Designing an antibody against a Pseudomonas LuxR-type protein

The target is an HTH luxR-type domain-containing protein from Pseudomonas: MNIATITAGNWAGSLGRGLAPRELEATLYAANDLTAKEIARLMGITPGAVSKRLDDAKFKLGVRSIRGLVMEAFKRGLIHTFTPDPQQQNSDCEGVFLA

The starting antibody Fv, numbered sequentially along each chain, is: VH: EVQLQESGPSLVKPSQTLSLTCSVTGDSDDDYEWSWIRKFPGNKLEYMGYIDGDGDIDYHPSLKSRISITRDTSKNQYYLQLNSVTTEDTATYYCARLSDDYWGQGTSVTVSS VL: DIVLTQSPATLSVTPGDSVSLSCRASQSVMSNLHWYQQKSHESPRLLIKYASVLESGIPSRFSGSGSGTDFTLSINSVETEDFGMYFCQQRLGLLRTFGGGTKLEIK

The predicted pose of the binder on its target:
Amino acid sequence: MNIATITAGNWAGSLGRGLAPRELEATLYAANDLTAKEIARLMGITPGAVSKRLDDAKFKLGVRSIRGLVMEAFKRGLIHTFTPDPQQQNSDCEGVFLA
Amino acid sequence: EVQLQESGPSLVKPSQTLSLTCSVTGDSDDDYEWSWIRKFPGNKLEYMGYIDGDGDIDYHPSLKSRISITRDTSKNQYYLQLNSVTTEDTATYYCARLSDDYWGQGTSVTVSS
Amino acid sequence: DIVLTQSPATLSVTPGDSVSLSCRASQSVMSNLHWYQQKSHESPRLLIKYASVLESGIPSRFSGSGSGTDFTLSINSVETEDFGMYFCQQRLGLLRTFGGGTKLEIK
């Protein structure tokens, strides 16, 4: 059975691993450094609804802040970075900054 | 279970105001954006604008001078008003909750003398 | 704002053919690109969300790929019910915009 995933930029998130779909989506957009207002527009919901989803995600992962949420989700493997598809011939020099 | 239904006139004369209603059943949560979209003859779609549960709105720039999107939360209804219509406004009009893909059936509006 | 250019405008195929439809954005929309199908006299129906995620209830012969500015909708072995209009939509910009559409028609 394949685990369903969603993507945002070079980040991906795995559904069915403890965060509800909208909680995971909001967390992914937060990992892309978007504000609650920007996330709301992307998700088609209100900024208040985004805040509720992020608060629920923070509660589920035992953290207090958006920074903590993104870090903990990454540590647990709920979100991750990925390399673009094989047809993309971009330079992959980013390791110097992320190592 | 969420259902959206557009209603309003099917024929409007040039220079008049087009008024449409989107009636929503099965969910009244204020967490969502509600969009108006139209499809022209020739199969082109235009995003017209939205209103959300907080009352925030934004409109397509080409329509901003003559469009109004409003809501009545007690009736769970959303309204589109388009002033000073021309034959270029002939289209099928949809209301939609795009976040989870609920659309009305669409209502065909012809602008003609 | 963000312009989505779809090509080809019309694609004539025989049932059983496999096809690809292109959508190109005037600037990066990351993966916030969605594909809709619209058959005659019906409302649009979401097929693919976030460039590559198949919507629940959509047949697996549909798939999407791409990110940034170049996106593809693929239909493996077209069936007769697949004929109609296909639109891409981006939701990253200030306003959502739709592409001009690709008409998939029987040859």
């Amino acid at each position: 059975m394949n685990i369903a995933t969603i993507t945002a930029g070079n980040w991906a998130g795995s559904l069915g691993r403890g965060l509800a779909p909208r909680e995971l989506e909001a967390t992914l957009y937060a990992a892309n450094d978007l504000t609650a207002k920007e996330i709301a527009r992307l998700m088609g919901i209100t900024p208040g609804a985004v805040s509720k989803r992020l608060d629920d995600a923070k509660f589920k992962l035992g953290v207090r802040s958006i920074r903590g949420l993104v870090m903990e989700a990454f540590k647990r493997g709920l979100i991750h970075t990925f390399t673009p598809d094989p047809q993309q011939q971009n330079s992959d020099c980013e390791g110097v900054f992320l190592a | 279970e969420v259902q959206l239904q557009e209603s309003g006139p099917s024929l409007v004369k040039p220079s008049q105001t087009l008024s449409l209603t989107c009636s929503v059943t099965g969910d009244s949560d204020d967490d969502y954006e509600w969009s108006w979209i139209r499809k022209f003859p020739g199969n082109k779609l235009e995003y017209m604008g939205y209103i959300d549960g907080d009352g925030d709105i934004d409109y397509h720039p080409s329509l901003k001078s003559r469009i109004s999107i409003t809501r009545d939360t007690s009736k769970n209804q959303y309204y589109l008003q388009l002033n000073s219509v021309t034959t270029e406004d002939t289209a099928t009009y949809y209301c939609a909750r795009l976040s989870d893909d609920y659309w009305g059936q669409g209502t065909s509006v012809t602008v003609s003398s | 704002d963000i312009v989505l250019t779809q090509s080809p405008a019309t694609l004539s195929v025989t049932p059983g053919d496999s096809v690809s439809l292109s959508c190109r954005a005037s600037q990066s929309v990351m993966s916030n690109l969605h594909w809709y199908q619209q058959k005659s006299h019906e409302s649009p129906r979401l097929l693919i969300k976030y460039a590559s995620v198949l919507e629940s209830g959509i047949p697996s012969r549909f798939s999407g790929s791409g990110s940034g500015t170049d996106f593809t909708l693929s239909i493996n072995s077209v069936e007769t019910e697949d004929f109609g209009m296909y639109f891409c939509q981006q939701r990253l910009g200030l306003l959502r915009t739709f592409g001009g559409g690709t008409k998939l028609e029987i040859k």

All structures and binding effects here are computed predictions rather than experimental measurements.

1. Are heavy Asp31His and Glu33His expected to increase affinity? In CDR-H1 of the starting reference, Asp31 forms salt bridges with target Lys52 and Arg53, and Glu33 with target Arg41. Result: No, a decrease is expected. The model cannot place this design reliably. Both acids give way to largely neutral rings, but neither substitution can be blamed individually.

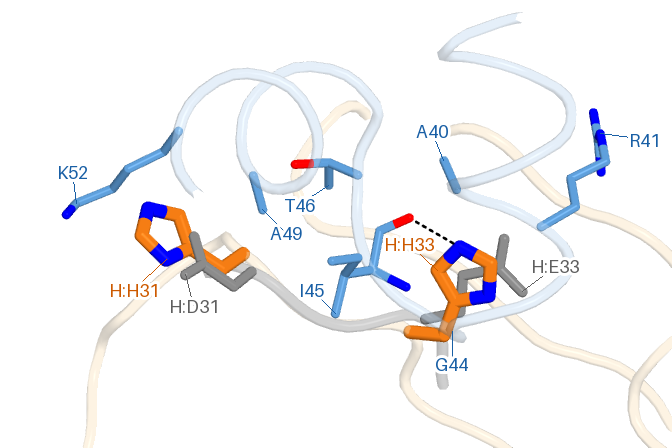
Heavy Asp31His and Glu33His near target Arg41, Thr46 and Lys52, with old side chains gray, new ones orange and target residues blue. Each close-up shows one of several predicted models, with close polar atoms joined by dashes; the text counts only contacts that most of the models share.

2. Does light Val53Asp make the modelled binder stick better? This CDR-L2 valine just grazes Thr5 in a target strand. Result: No, predicted binding is worse. No dependable pose emerges, and so slight an original contact does little to explain why.

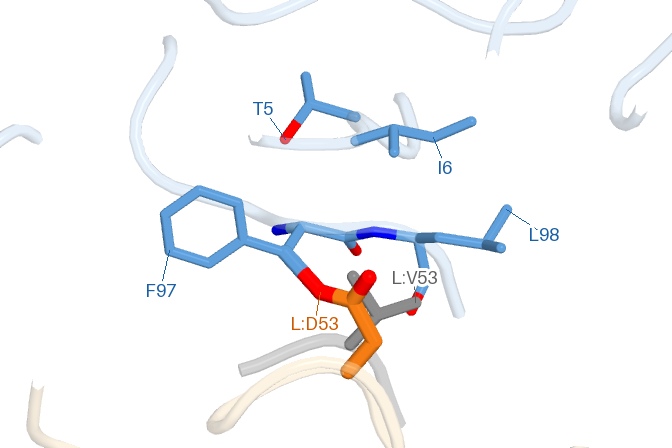
Light Val53Asp with target Thr5 and Ile6.

3. What happens to predicted binding with light Ser31Asn? The CDR-L1 serine hydrogen-bonds to target Thr7. Result: It probably stays level. Asparagine rests against Thr7 and bonds to its backbone, apparently trading one polar contact for a comparable one. The reference keeps serine.

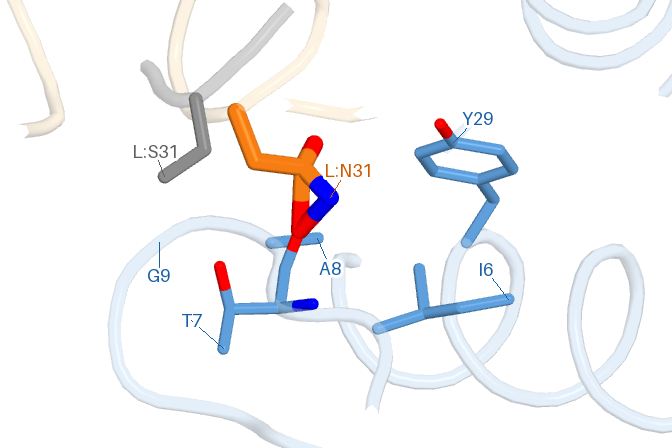
Light Ser31Asn beside target Thr7, Ala8 and Gly9.

4. Does light Val53Arg reduce predicted affinity? It puts a long, positive side chain where valine brushes target Thr5. Result: Yes, affinity seems to decrease. The binding arrangement becomes uncertain, leaving no contacts to explain the loss.

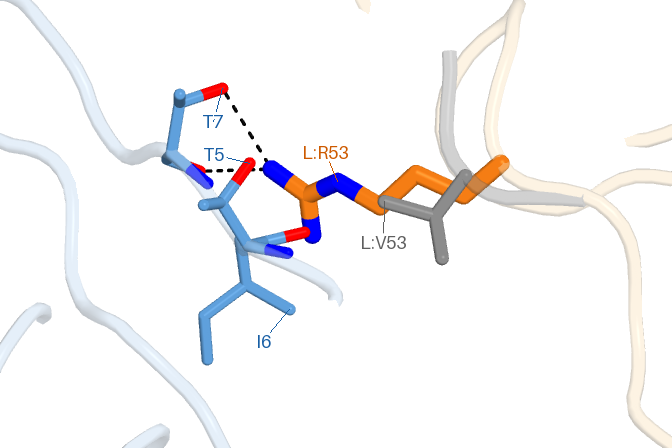
Light Val53Arg near target Thr5, Ile6 and Thr7.

5. Are heavy Asp52Thr, heavy Ser99Phe and light Asn32Asp expected to raise affinity? The original residues lie against target Thr46, Gly44 and Leu42, respectively. Result: No, a decrease is expected. No convincing complex forms in the model. Phenylalanine might crowd the target's Gly44 loop, but any of these substitutions could be responsible.

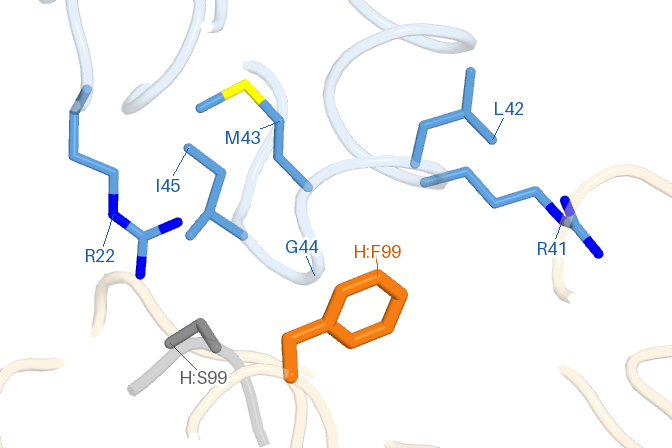
Heavy Ser99Phe near target Met43, Gly44 and Ile45.

6. Do heavy Asp31Ile and Glu33His help the modelled binder hold on? They replace the acids paired with target Lys52, Arg53 and Arg41. Result: No, predicted binding stays roughly where it was, and the reference stands. The salt bridges vanish, but backbone hydrogen bonds to target Thr46 and Gly44 survive. Ile31 packs against target Ile45 and Ala49, while His33 bonds to the Ile45 backbone. Only heavy position 31 differs from design 1, suggesting that nonpolar packing there can offset lost charge pairs.

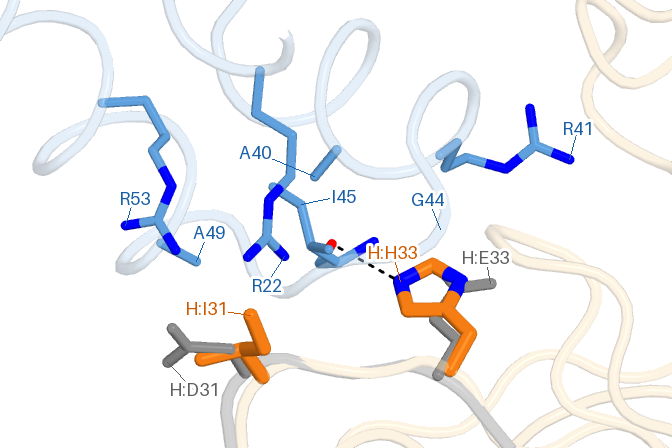
Heavy Asp31Ile and Glu33His with target Arg41, Ile45 and Ala49.

7. How does predicted binding respond to light Ser31Asp? Serine's hydroxyl bonds to target Thr7. Result: It probably deteriorates. The model settles on no trustworthy pose. Since similarly sized asparagine is tolerated, the likely problem is aspartate's charge or its inability to donate a side-chain hydrogen bond.

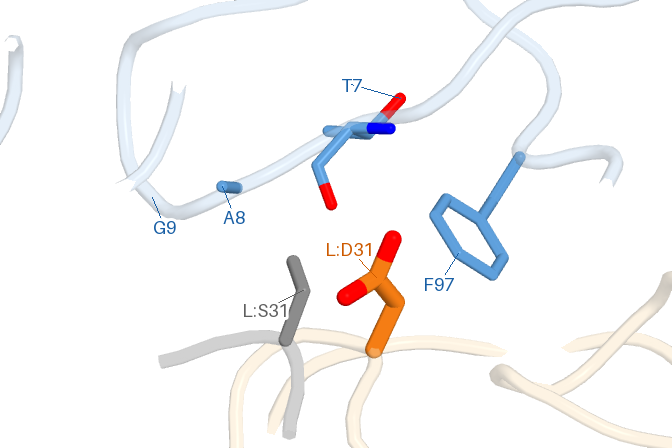
Light Ser31Asp beside target Thr7, Ala8 and Gly9.

8. Do heavy Tyr32Asn and light Met30Leu lower predicted affinity? The tyrosine leans on target Ile45, and the methionine on target Gly9. Result: Yes, affinity seems to fall. The binder's placement is unresolved. Losing aromatic cover over Ile45 is a plausible cost, though neither substitution is tested alone.

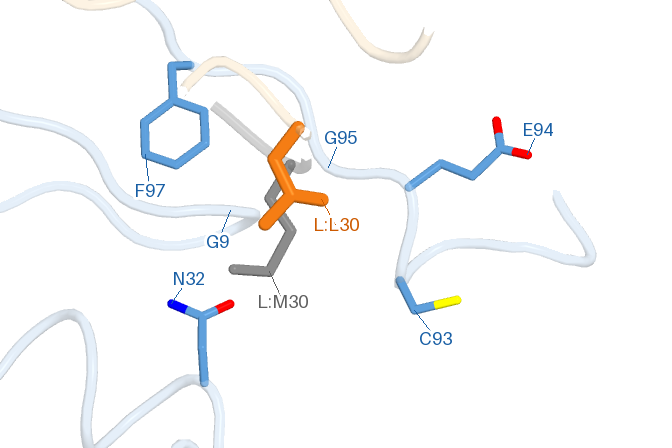
Light Met30Leu near target Gly9, Asn32 and Phe97.

9. Should we expect higher affinity from heavy Glu33Asp, Asp52Glu and Gly53Pro? Glu33 pairs with target Arg41; in CDR-H2, Asp52 rests on target Thr46 and Gly53 skims it. Result: No, a decrease is expected. There is no reliable pose to inspect. The acids keep their charge but change their reach, which may matter, although the substitutions cannot be separated here.

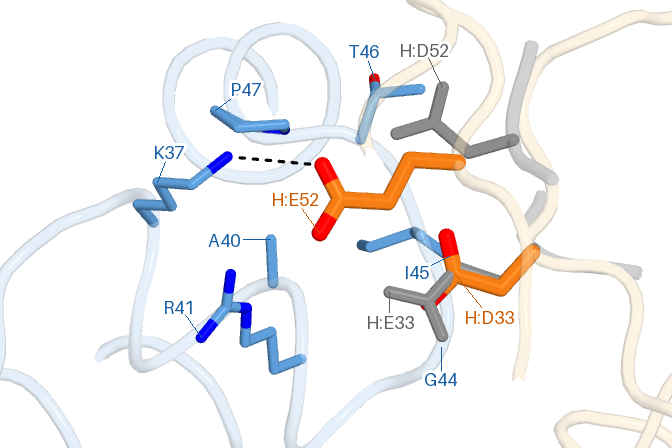
Heavy Glu33Asp and Asp52Glu near target Arg41, Gly44 and Thr46.

10. Do heavy Asp54Glu, light Leu92Arg and light Leu94Arg make the modelled binder stick better? Asp54 touches target Thr46. In CDR-L3, Leu92 packs against target Leu42, and Leu94's backbone bonds to target Arg41. Result: Yes, predicted binding improves, making this the reference. Glu54 hydrogen-bonds to Thr46 and the backbone of target Gly48. Arg92 hardly reaches Leu42, and Arg94 keeps the backbone bond. The new contacts point toward glutamate, but this design cannot apportion credit.

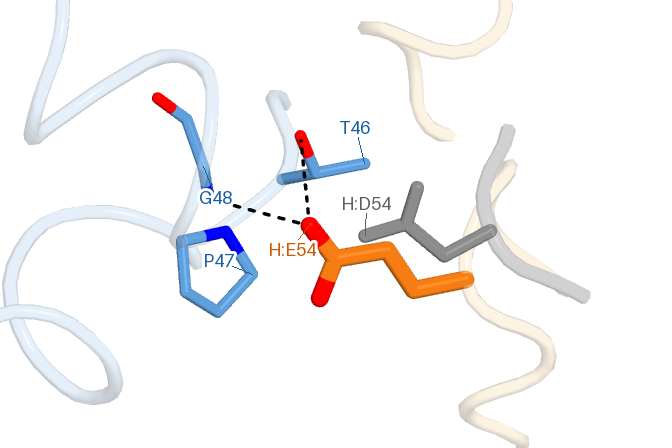
Heavy Asp54Glu with target Thr46, Pro47 and Gly48.

11. What happens to predicted binding with heavy Asp100Tyr? This CDR-H3 aspartate makes only glancing contact with target Arg22. Result: It probably deteriorates sharply. The model finds no credible placement. Losing a negative charge near Arg22 or adding a bulky ring may hurt, but the faint original contact does not explain so large a drop.

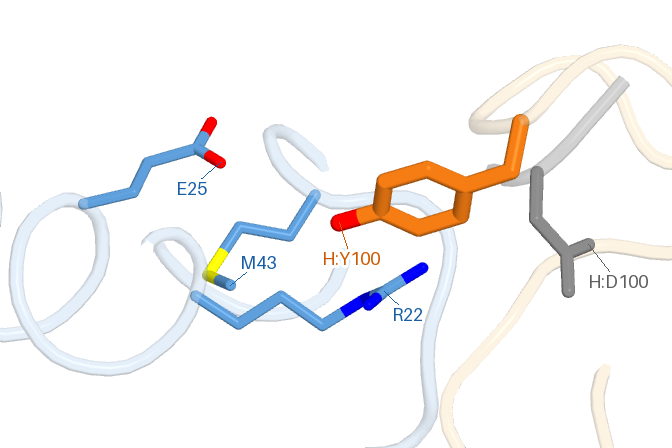
Heavy Asp100Tyr, laid onto the earlier design's pose, near target Arg22, Glu25 and Met43.

12. Does reverting with heavy Glu54Asp reduce predicted affinity? Glutamate bonds to target Thr46 and the Gly48 backbone. Result: Yes, affinity seems to decrease. Aspartate still touches Thr46 but loses the hydrogen bonds. With charge unchanged, glutamate's extra methylene probably supplies the necessary reach, supporting its role in design 10.

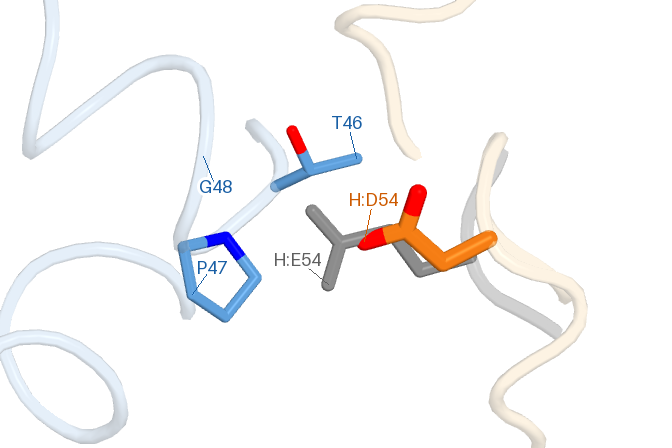
Heavy Glu54Asp with target Thr46, Pro47 and Gly48.

13. Is light Tyr50Asn expected to increase affinity? The CDR-L2 tyrosine packs against target Ile6 and Glu25 and hydrogen-bonds to the latter. Result: Yes, an increase is expected, and this becomes the reference. Asparagine keeps the Glu25 bond with less bulk, perhaps letting the partners settle differently. Target Arg41 exchanges its contacts with heavy Glu33 and Tyr50 for a salt bridge with heavy Asp58.

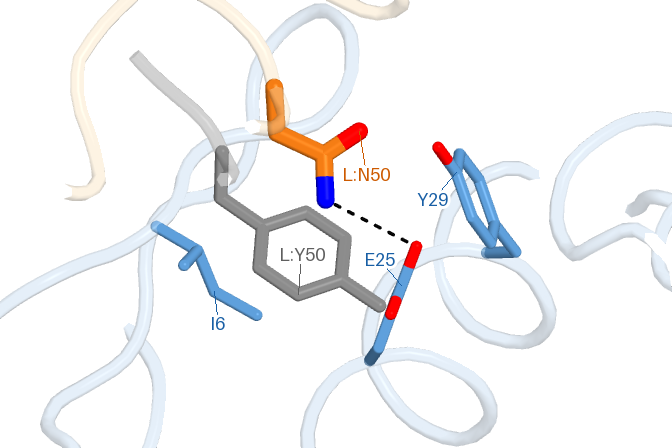
Light Tyr50Asn with target Ile6, Glu25 and Tyr29.

14. Do heavy Asp52Arg, heavy Asp58Ser and light Gly93Gln strengthen the modelled binder's grip? Asp52 rests on target Thr46, while Asp58's charge and Gly93's backbone engage target Arg41. Result: No, predicted binding worsens. Arg52 lies against target Ile45 and Thr46, but Ser58 and Gln93 largely let go of Arg41, and heavy Glu54 loses Thr46. These losses together probably outweigh the added packing.

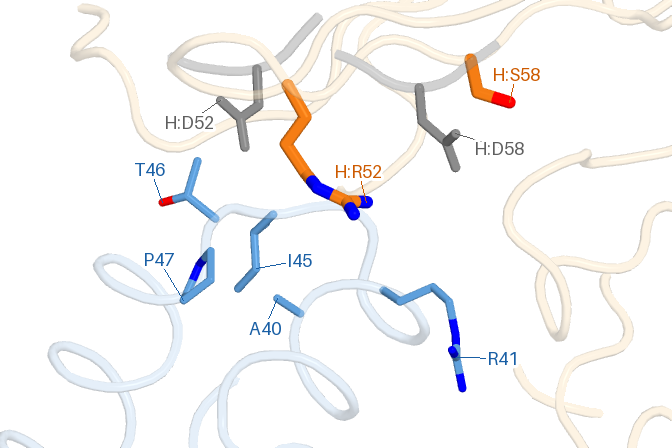
Heavy Asp52Arg and Asp58Ser near target Arg41, Ile45 and Thr46.

15. How does predicted binding change with light Asn32Ala? This CDR-L1 asparagine touches target Leu42 and hydrogen-bonds to its backbone and to target Tyr29. Result: It probably improves, giving a new reference. Alanine gives up those bonds and scarcely meets Leu42, while target Arg41 returns from heavy Asp58 to heavy Glu33 and Tyr50. The smaller residue may allow a better overall fit; local contacts alone do not explain the gain.

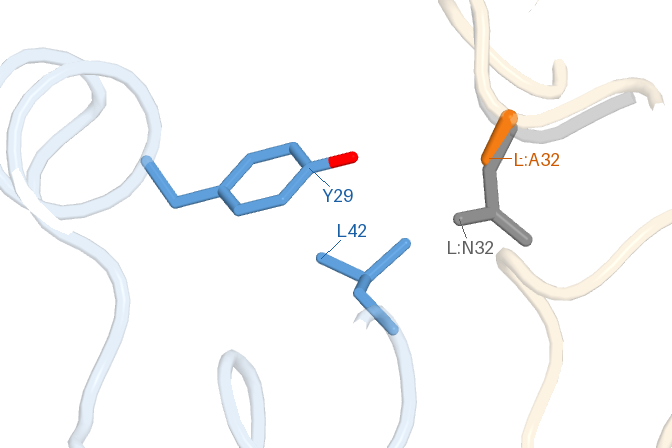
Light Asn32Ala with target Tyr29 and Leu42.

16. Do light Ser31Asn and Val53Asp together reduce predicted affinity? Ser31 bonds to target Thr7, and Val53 now rests on target Leu15. Result: No, affinity seems to increase, and both join the reference. The pose shifts. Asn31 bonds to Thr7 and the target Gly9 backbone, while Asp53 bonds to Thr7's side chain and backbone. Light Asn50 also reaches Thr7, and light Lys49 pairs with target Glu25. Earlier, these substitutions were individually neutral and unfavorable, respectively, so their value probably depends on each other or on the intervening changes.

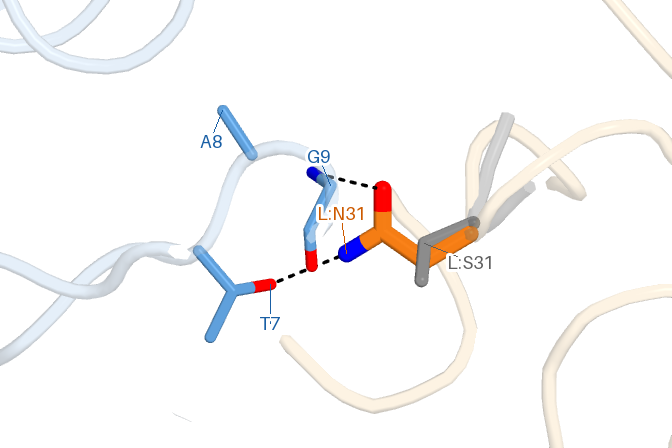
Light Ser31Asn with target Thr7, Ala8 and Gly9, the old binder laid onto the new pose.

17. Is heavy Tyr50Asp expected to raise affinity? This CDR-H2 ring lies against target Arg41. Result: No, little change is expected, so tyrosine stays. Asp50 forms a salt bridge with Arg41, as does heavy Asp58. Charge pairing apparently compensates for the lost ring without surpassing it.

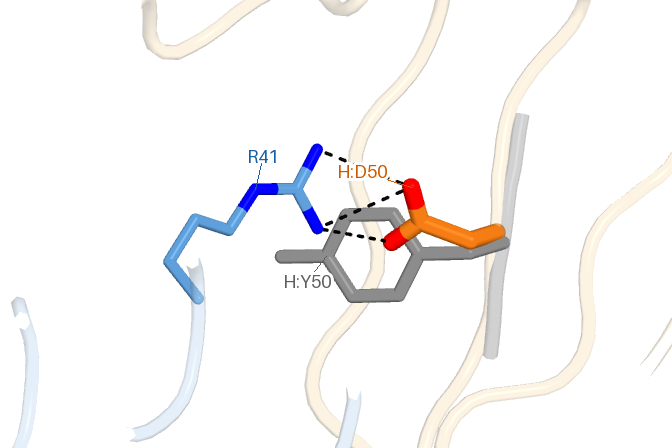
Heavy Tyr50Asp with target Arg41.

18. Does heavy Gly53Pro make the modelled binder stick better? Glycine only skims target Thr46. Result: No, predicted binding stays about level, and the reference keeps glycine. Proline packs against Thr46, and heavy Ser99 gains a bond to the target Met43 backbone. The loop seems to accommodate proline, hinting that the acid swaps contributed to design 9's loss.

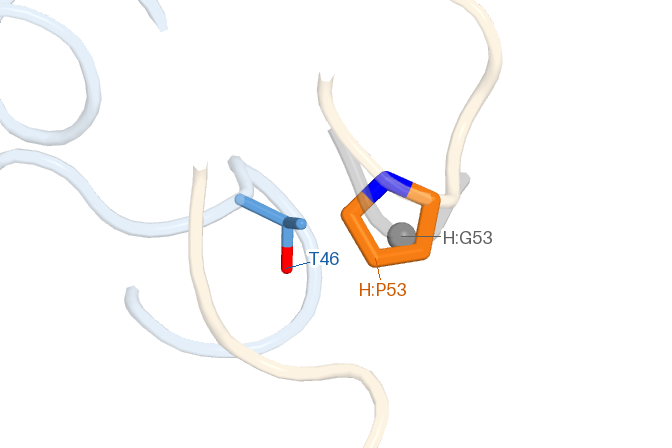
Heavy Gly53Pro with target Thr46.

The best overall is design 16, predicted to bind far better than the start and with a confidently modelled interface. It carries heavy Asp54Glu and light Ser31Asn, Asn32Ala, Tyr50Asn, Val53Asp, Leu92Arg and Leu94Arg.

Its sequence is: VH: EVQLQESGPSLVKPSQTLSLTCSVTGDSDDDYEWSWIRKFPGNKLEYMGYIDGEGDIDYHPSLKSRISITRDTSKNQYYLQLNSVTTEDTATYYCARLSDDYWGQGTSVTVSS VL: DIVLTQSPATLSVTPGDSVSLSCRASQSVMNALHWYQQKSHESPRLLIKNASDLESGIPSRFSGSGSGTDFTLSINSVETEDFGMYFCQQRRGRLRTFGGGTKLEIK

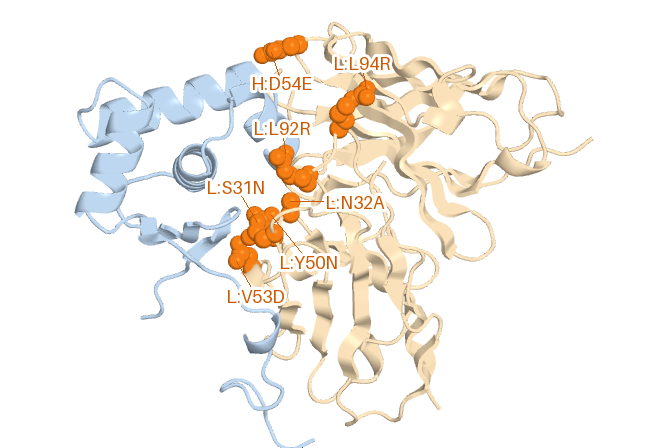
The final complex, target pale blue and binder pale orange, with side chains changed from the start as orange spheres.

So what does this target want? The predictions favor a heavy chain that holds the target's Gly44 to Thr46 loop through backbone bonds from positions 31 and 33, with Tyr32 covering target Ile45 and Glu54 long enough to reach target Thr46 and Gly48. Heavy Asp31, Glu33 and Asp100 meet the target's basic helix residues, although Ile31 with His33 is a comparable alternative. Target Arg41 accepts either tyrosine or aspartate at heavy 50 and also bonds with light CDR-L3.

On the light chain, the predictions favor alanine at 32 and compact polar residues, Asn31, Asn50 and Asp53, working together along the target's Thr7 strand, with Lys49 opposite target Glu25. They disfavor tyrosine at heavy 100, shortening heavy Glu54, histidine at both heavy 31 and 33, aspartate at light 31 and arginine at light 53. Light Asp53 is favored only in its later surroundings, so it is best kept with its neighbors.